Q: The target is trafficking protein particle complex subunit 2-like protein, from fabids: MIVCVAVVGHQNNPLYIQSFTEADDALKLHHIVHCSLDVVDERVNNPKKSGPMLNETFLGLLYPIENYKVYGYLTNTKVKFILVTTDLDVKDADVRNFFRRFHAAYVDAVSNPFHVPGKKITSRTFAERVSTIVKSFGFSSAG

The starting minibinder is: SNEDLRFRKIHIKVQMKMVRFMLENGASEKKVRKSLERMIEAVFRNYPEWSPSERRRFAREARREMRKAFREHRNQ

Computed backbone of the complex, before any changes:
């Protein structure tokens, strides 16, 4: 189950964050997202043996924390996507599919001529697409 | 390896940010200790290739840093 998603600019400035939990848990999830930026920066600046495969890079599991898992994705423009899930059996294929769909929604949102580059994403259409992608997580996967 | 050491250090750094966050928000040391043990176990589940000695070293370092955070918080 997805509990939080975020878009973070290349200077670690938050552009979008949405939690799907009770308000008390949201503060903790926002803190977890903030902490995850340290891990993303470490992987970008010091790639492992398996390293980034492409400019648009699925970073995989960044770290497990308590009953959550944190996943990362890096766009070719160095925008970071953060996904927080429960510690349930989450398949890498489902996470990859999430980031693919999330990236498409992001591109559509920032390609809008009224969007200000580098600023927060306020598009209602983006928020609705994100909600749809989150609700469909794991249901369309037969594998 | 040097990459594994760096990776271990970043996990402990993240764990200590969570420990300090919990303390700042009024969690008891008992609750924080339980949370750290869960975080340590989660790391072991996700890095099964670590040897028993690597696991003990990681846990000792994490617990030491937590105890340091407790002392710092008590002095506030």
């Amino acid at each position: 189950m997805i509990v939080c998603v975020a878009v973070v600019g290349h200077q670690n400035n938050p552009l979008y964050i949405q939690s799907f939990t009770e308000a008390d848990d949201a503060l903790k999830l926002h803190h977890i997202v903030h902490c995850s930026l340290d891990v993303v920066d470490e992987r970008v600046n010091n790639p492992k043996k398996s390293g980034p495969m492409l400019n648009e890079t699925f970073l995989g599991l960044l770290y497990p924390i308590e009953n959550y898992k944190v996943y990362g994705y890096l766009t070719n423009t160095k925008v970071k996507f953060i996904l927080v899930t429960t510690d349930l059996d989450v398949k890498d294929a489902d996470v990859r599919n999430f980031f693919r769909r999330f990236h498409a929604a992001y591109v559509d949102a920032v390609s809008n001529p009224f969007h200000v580059p580098g600023k927060k994403i306020t598009s209602r259409t983006f928020a609705e697409r994100v909600s749809t992608i989150v609700k469909s997580f794991g249901f369309s996967s037969a594998g | 390896s040097n990459e594994d050491l760096r990776f271990r250090k970043i996990h402990i750094k993240v764990q200590m940010k969570m420990v300090r966050f919990m303390l700042e928000n009024g969690a008891s040391e008992k609750k924080v200790r339980k949370s750290l043990e869960r975080m340590i176990e989660a790391v072991f589940r996700n890095y099964p290739e670590w040897s028993p000695s690597e696991r003990r070293r990681f846990a000792r370092e994490a617990r030491r840093e937590m105890r340091k955070a407790f002392r710092e918080h008590r002095n506030q």

All structures and outcomes here are a model's predictions, plausible but unmeasured.

The first trial swaps binder E3→Q and A42→S. Is binding up, down, or flat?

A: Predicted flat, so the start remains the working design. S42 keeps alanine's packing against target P64 and adds a hydrogen bond to the target E66 backbone. Binder K13 loses its salt bridge to target D38 and position 3 its faint contacts, perhaps offsetting that addition.

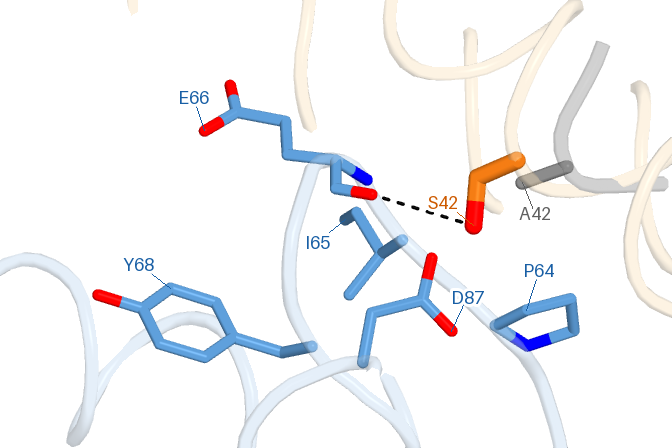
A42→S beside target P64, E66 and D87, with the old side chain gray, the new one orange and target residues blue. Only one of the repeated predictions is pictured each time, with dashes for its possible hydrogen bonds; the description keeps to bonds found in a majority of the models.

Q: What's the binding outcome of V14→N with A42→L?

A: A large predicted reduction, with no reliable placement on the target. V14 ordinarily rests against target Y63, and A42 against target P64. Burying a polar amide or crowding a small site could each be responsible.

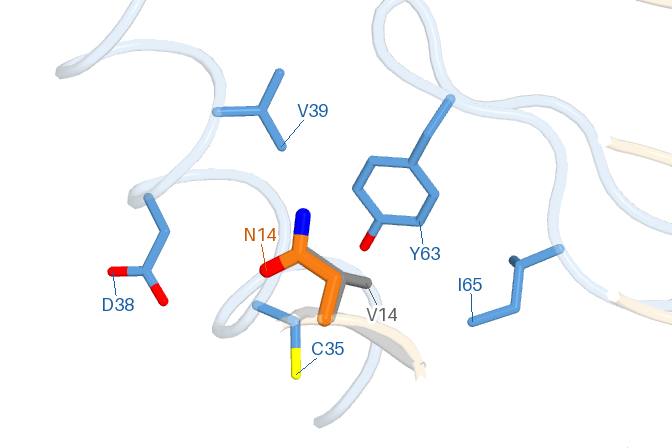
V14→N laid onto the earlier pose, near target C35, V39 and Y63.

Q: Any binding benefit from F7→E and F21→V?

A: None; they are a predicted liability. E7 stays against target K48 and forms salt bridges with it and target R43. But where F21 spans target L27, K28 and H31, valine reaches only H31, and binder K17 loses its backbone hydrogen bond to that histidine. Losing the ring may outweigh the new charge pairs.

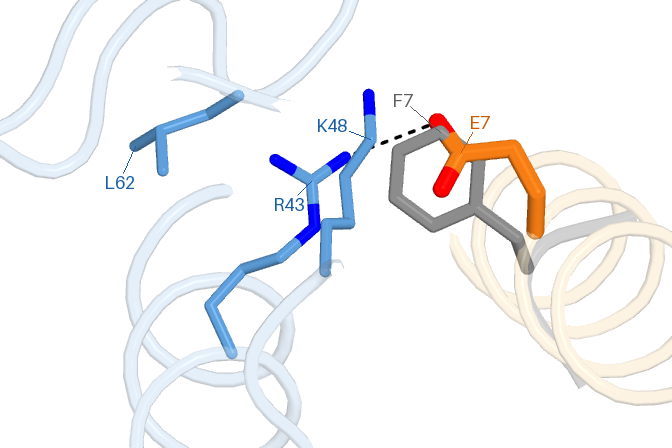
F7→E beside target R43, K48 and L62.

Q: Is V14→F with Y47→I a gain, a loss, or neutral?

A: A large computed loss, leaving the binder's position uncertain. Phenylalanine may be too bulky for valine's place against target Y63. Binder Y47 only brushes target L62 beforehand, though its swap could also contribute.

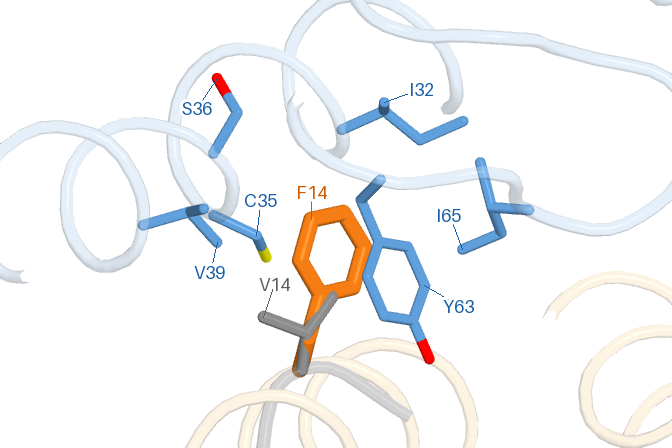
V14→F among target C35, V39, Y63 and I65.

Q: Would V14→I, K30→E and R38→K compromise the binder's hold?

A: Unlikely; it is predicted to tighten, and this becomes the working design. I14 keeps target Y63 and, one carbon larger, also reaches target V39. Binder M18 picks up target H31, while binder H11 leaves Y63. Neither other swapped position steadily touches the target, so fuller hydrophobic packing is a plausible cause, though I14 is not tested alone.

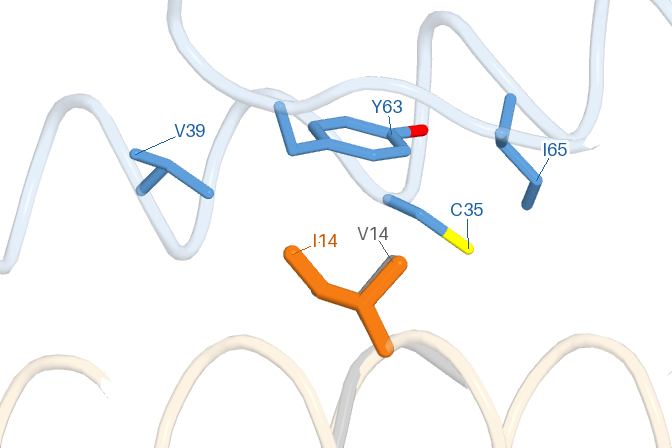
V14→I among target C35, V39, Y63 and I65.

Q: Do A42→R and R45→F leave binding intact?

A: No, they severely impair predicted binding, and no dependable complex emerges. Phenylalanine cannot replace R45's salt bridge to target D87, and arginine may not fit where alanine meets target P64.

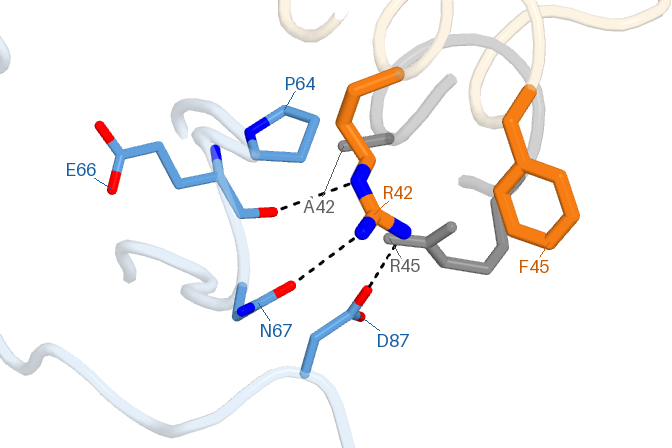
A42→R and R45→F near target P64, E66 and D87.

Q: Up, down, or flat for F21→P with R45→I?

A: Down, in the model. P21 merely grazes target H31, giving up target L27 and K28, and I45 drops the bridge to target D87. Proline may also distort the first helix. The binder shifts, and its H11 and Q15 gain hydrogen bonds to target Y63, but its M18 loses target H31 and I32.

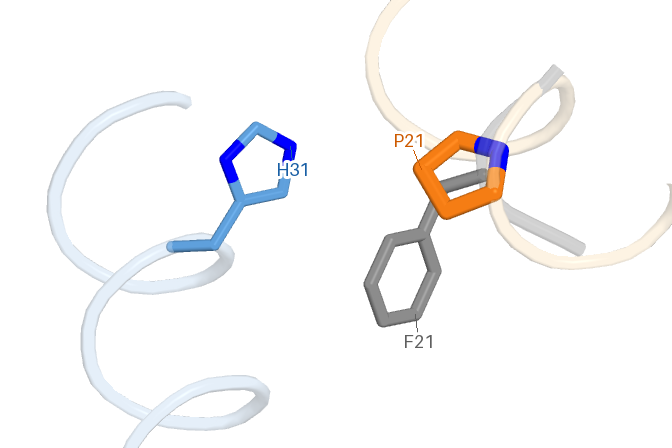
F21→P near target H31, with the old binder laid onto the new pose.

Q: What comes of R6→K with V43→F?

A: A reduction in predicted binding. R6 pairs with target E42 and lies against target N46, whereas lysine hardly reaches E42 despite sharing arginine's charge. Binder position 43 only skims target P64 either way, but the larger ring might disturb the binder's own packing. Either swap could be the cause.

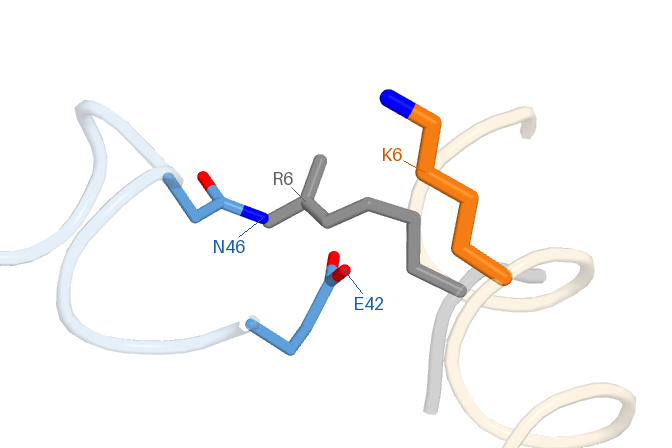
R6→K beside target E42 and N46.

Q: Any benefit from L36→F?

A: Yes, a predicted benefit, and it joins the working design. Neither side chain at this second-helix position has a lasting target contact, so the contacts don't explain the gain.

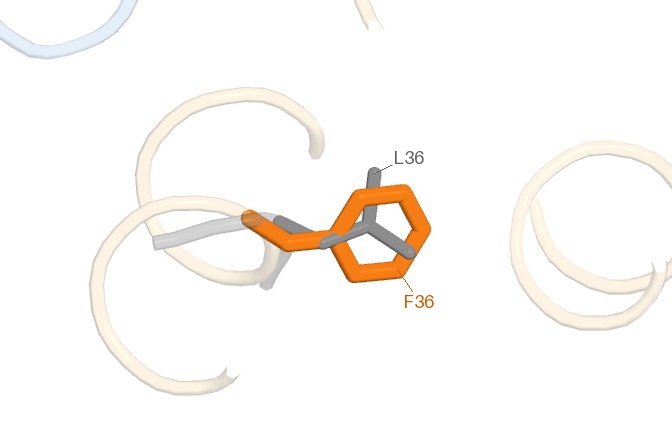
L36→F, with no target residue near enough to draw.

Q: How would you label E3→Q, K13→F and N25→F: gain, loss, or neutral?

A: A large predicted loss. F25 settles against target L27, while positions 3 and 13 remain marginal. Elsewhere, binder I10 loses target D38, binder K38 loses target E66, and binder K17 loses its backbone hydrogen bond to target H31. These may outweigh the additions, which include a hydrogen bond from binder R6 to target N46.

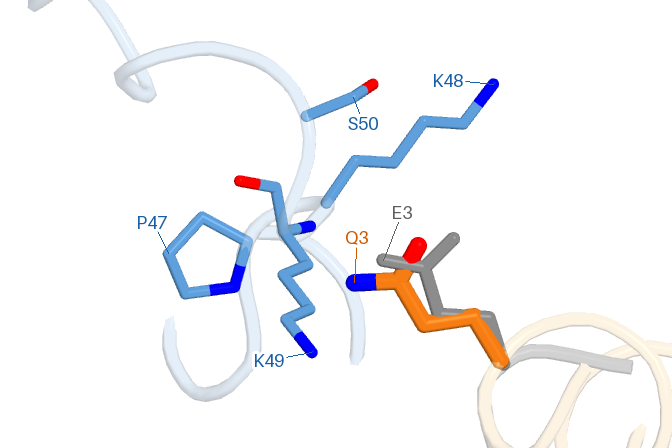
E3→Q near target K48 and K49.

Q: Would E3→K, R6→Q and S35→L loosen the hold?

A: Yes, the model expects a far weaker one. Leucine lacks the hydroxyl that bonds S35 to target E66, Q6 trades the salt bridge with target E42 for a hydrogen bond, and K3 loses a glancing contact with the like-charged target K48. Binder I14 also loses target V39. No single swap can be blamed.

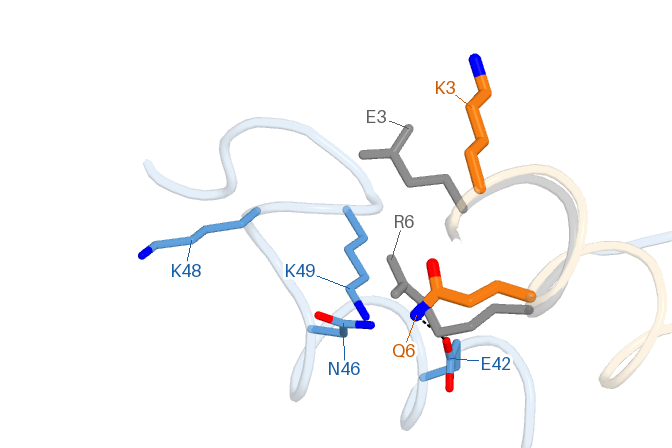
R6→Q and E3→K near target E42, N46, K48 and K49.

Q: Does binding survive K13→L with R45→Q?

A: It is predicted to suffer badly, with no convincing bound arrangement. K13 has little contact with target D38 in the working design, but R45 bonds to the target E66 backbone and pairs with target D87. Neutral glutamine cannot form that salt bridge, which may be the greater cost.

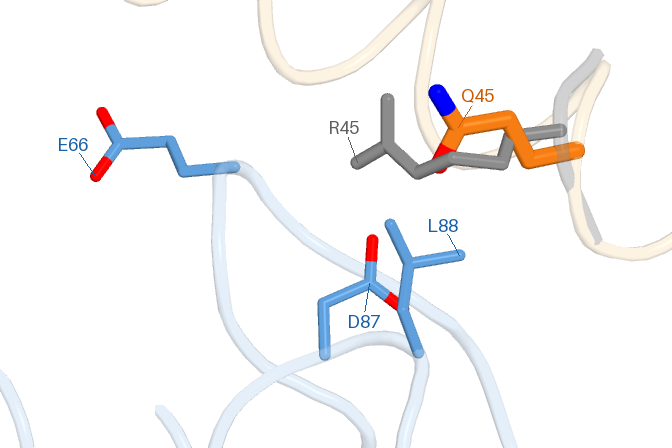
R45→Q laid onto the earlier pose, near target E66, D87 and L88.

Q: Up, down, or flat for R6→S alone?

A: Flat, by prediction, and the working design keeps R6. Serine hydrogen-bonds to target E42, giving up the salt bridge and the packing against target N46. That bridge thus looks dispensable, which casts suspicion on the swaps accompanying R6→K and R6→Q.

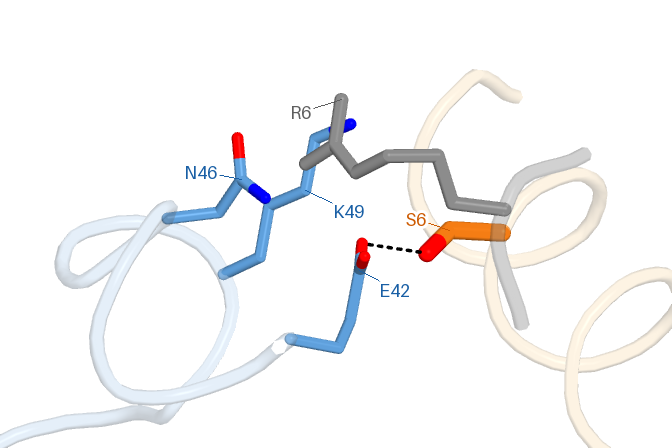
R6→S beside target E42, N46 and K49.

Q: What's the outcome of E3→D with E54→F?

A: A predicted improvement, and both enter the working design. D3, like glutamate, just brushes target K48, while position 54 in the third helix has no stable target contact before or after. The contacts offer no clear reason.

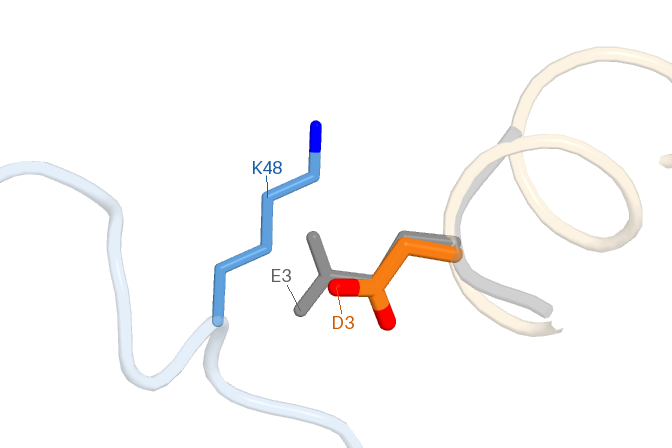
E3→D beside target K48.

Q: Any benefit from I14→L, M39→F and A42→P?

A: None; they are a major predicted liability, and the binder cannot be placed reliably. Beforehand, I14 nestles among target C35, V39 and Y63, M39 meets target I65, and A42 meets target E66. Leucine branches differently, phenylalanine adds rigid bulk and proline can kink a helix, so any could spoil the fit.

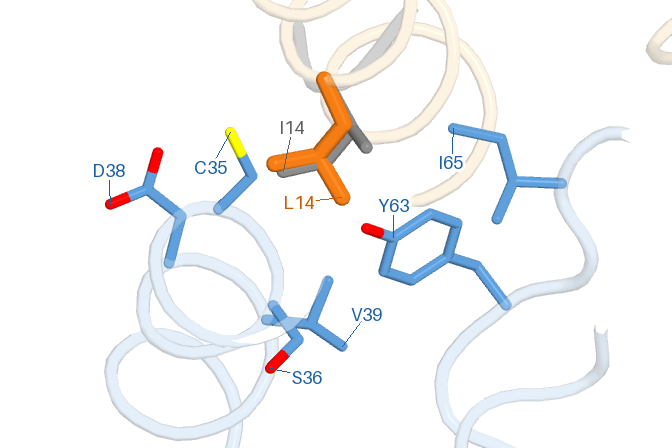
I14→L among target C35, V39, Y63 and I65.

Q: Gain, loss, or neutral for Q15→M?

A: A computed loss. Neither residue engages the target consistently, and binder R6 even gains packing against target E42, so the contacts leave this unexplained.

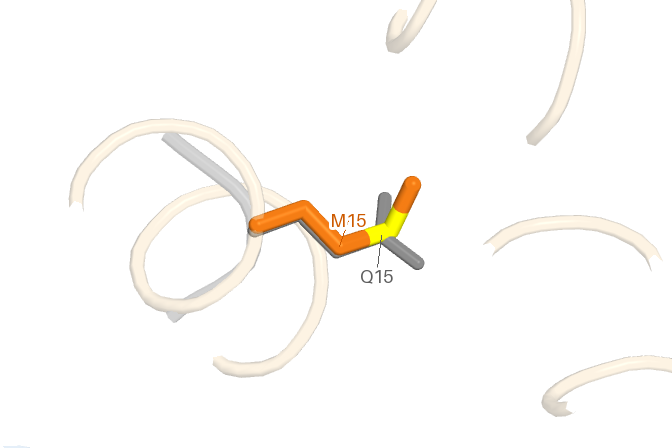
Q15→M, with no target residue near enough to draw.

Q: Would R6→M with A42→L compromise the hold?

A: Yes, greatly, according to the model, which finds no trustworthy docking. Methionine cannot reproduce R6's hydrogen bond to target N46, and leucine adds bulk where A42 meets target E66. Since R6→S is tolerated and both trials with L42 fare badly, crowding at 42 seems the likelier cause.

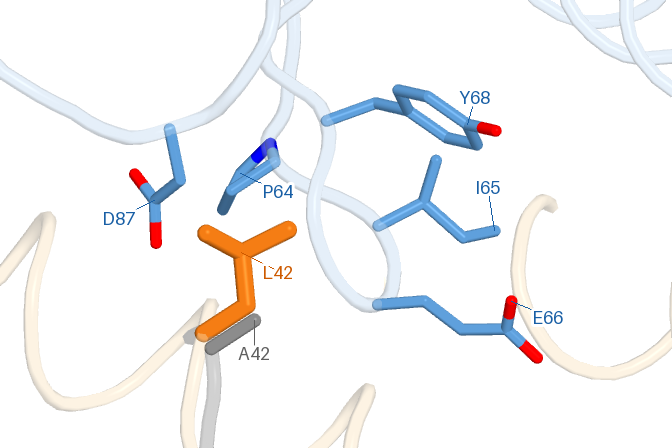
A42→L laid onto the earlier pose, near target P64, E66 and D87.

Q: Which design is best overall?

A: The one carrying E3→D, V14→I, K30→E, L36→F, R38→K and E54→F. It is predicted to be far better than the start, with a confidently modelled interface: SNDDLRFRKIHIKIQMKMVRFMLENGASEEKVRKSFEKMIEAVFRNYPEWSPSFRRRFAREARREMRKAFREHRNQ

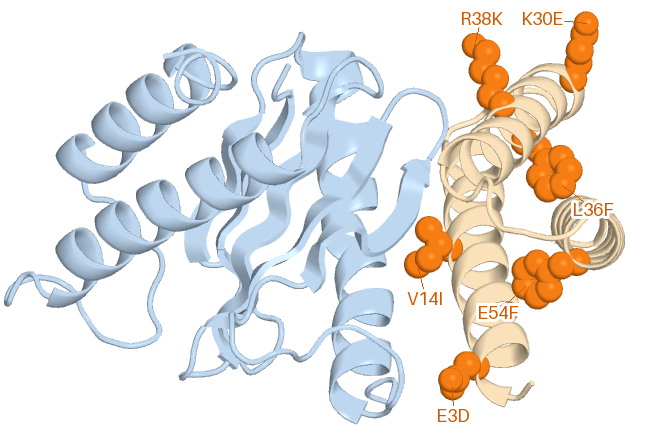
The final complex, with the target pale blue, the binder pale orange and side chains that differ from the start as orange spheres.

Q: What does this target want from a binder?

A: The predictions favor a hydrophobic face on the binder's first helix: I10 against target D38 and V39, isoleucine at 14 among target C35, V39 and Y63, M18 against target I32 and I65, and an aromatic ring at 21 across target L27, K28 and H31. Alongside, positively charged K17 pairs with target D38.

On the second helix, they favor M39 against target I65, a hydroxyl at 35 for target E66, a small residue such as alanine or serine at 42, and arginine at 45 for target D87. Away from direct contact, they prefer binder F36 and Q15, while position 6 tolerates serine.

They argue against bulk or proline at binder position 42, asparagine, phenylalanine or leucine at 14, removing the ring at 21, and neutralizing 45. These warnings come from combined swaps, so each remains an inference.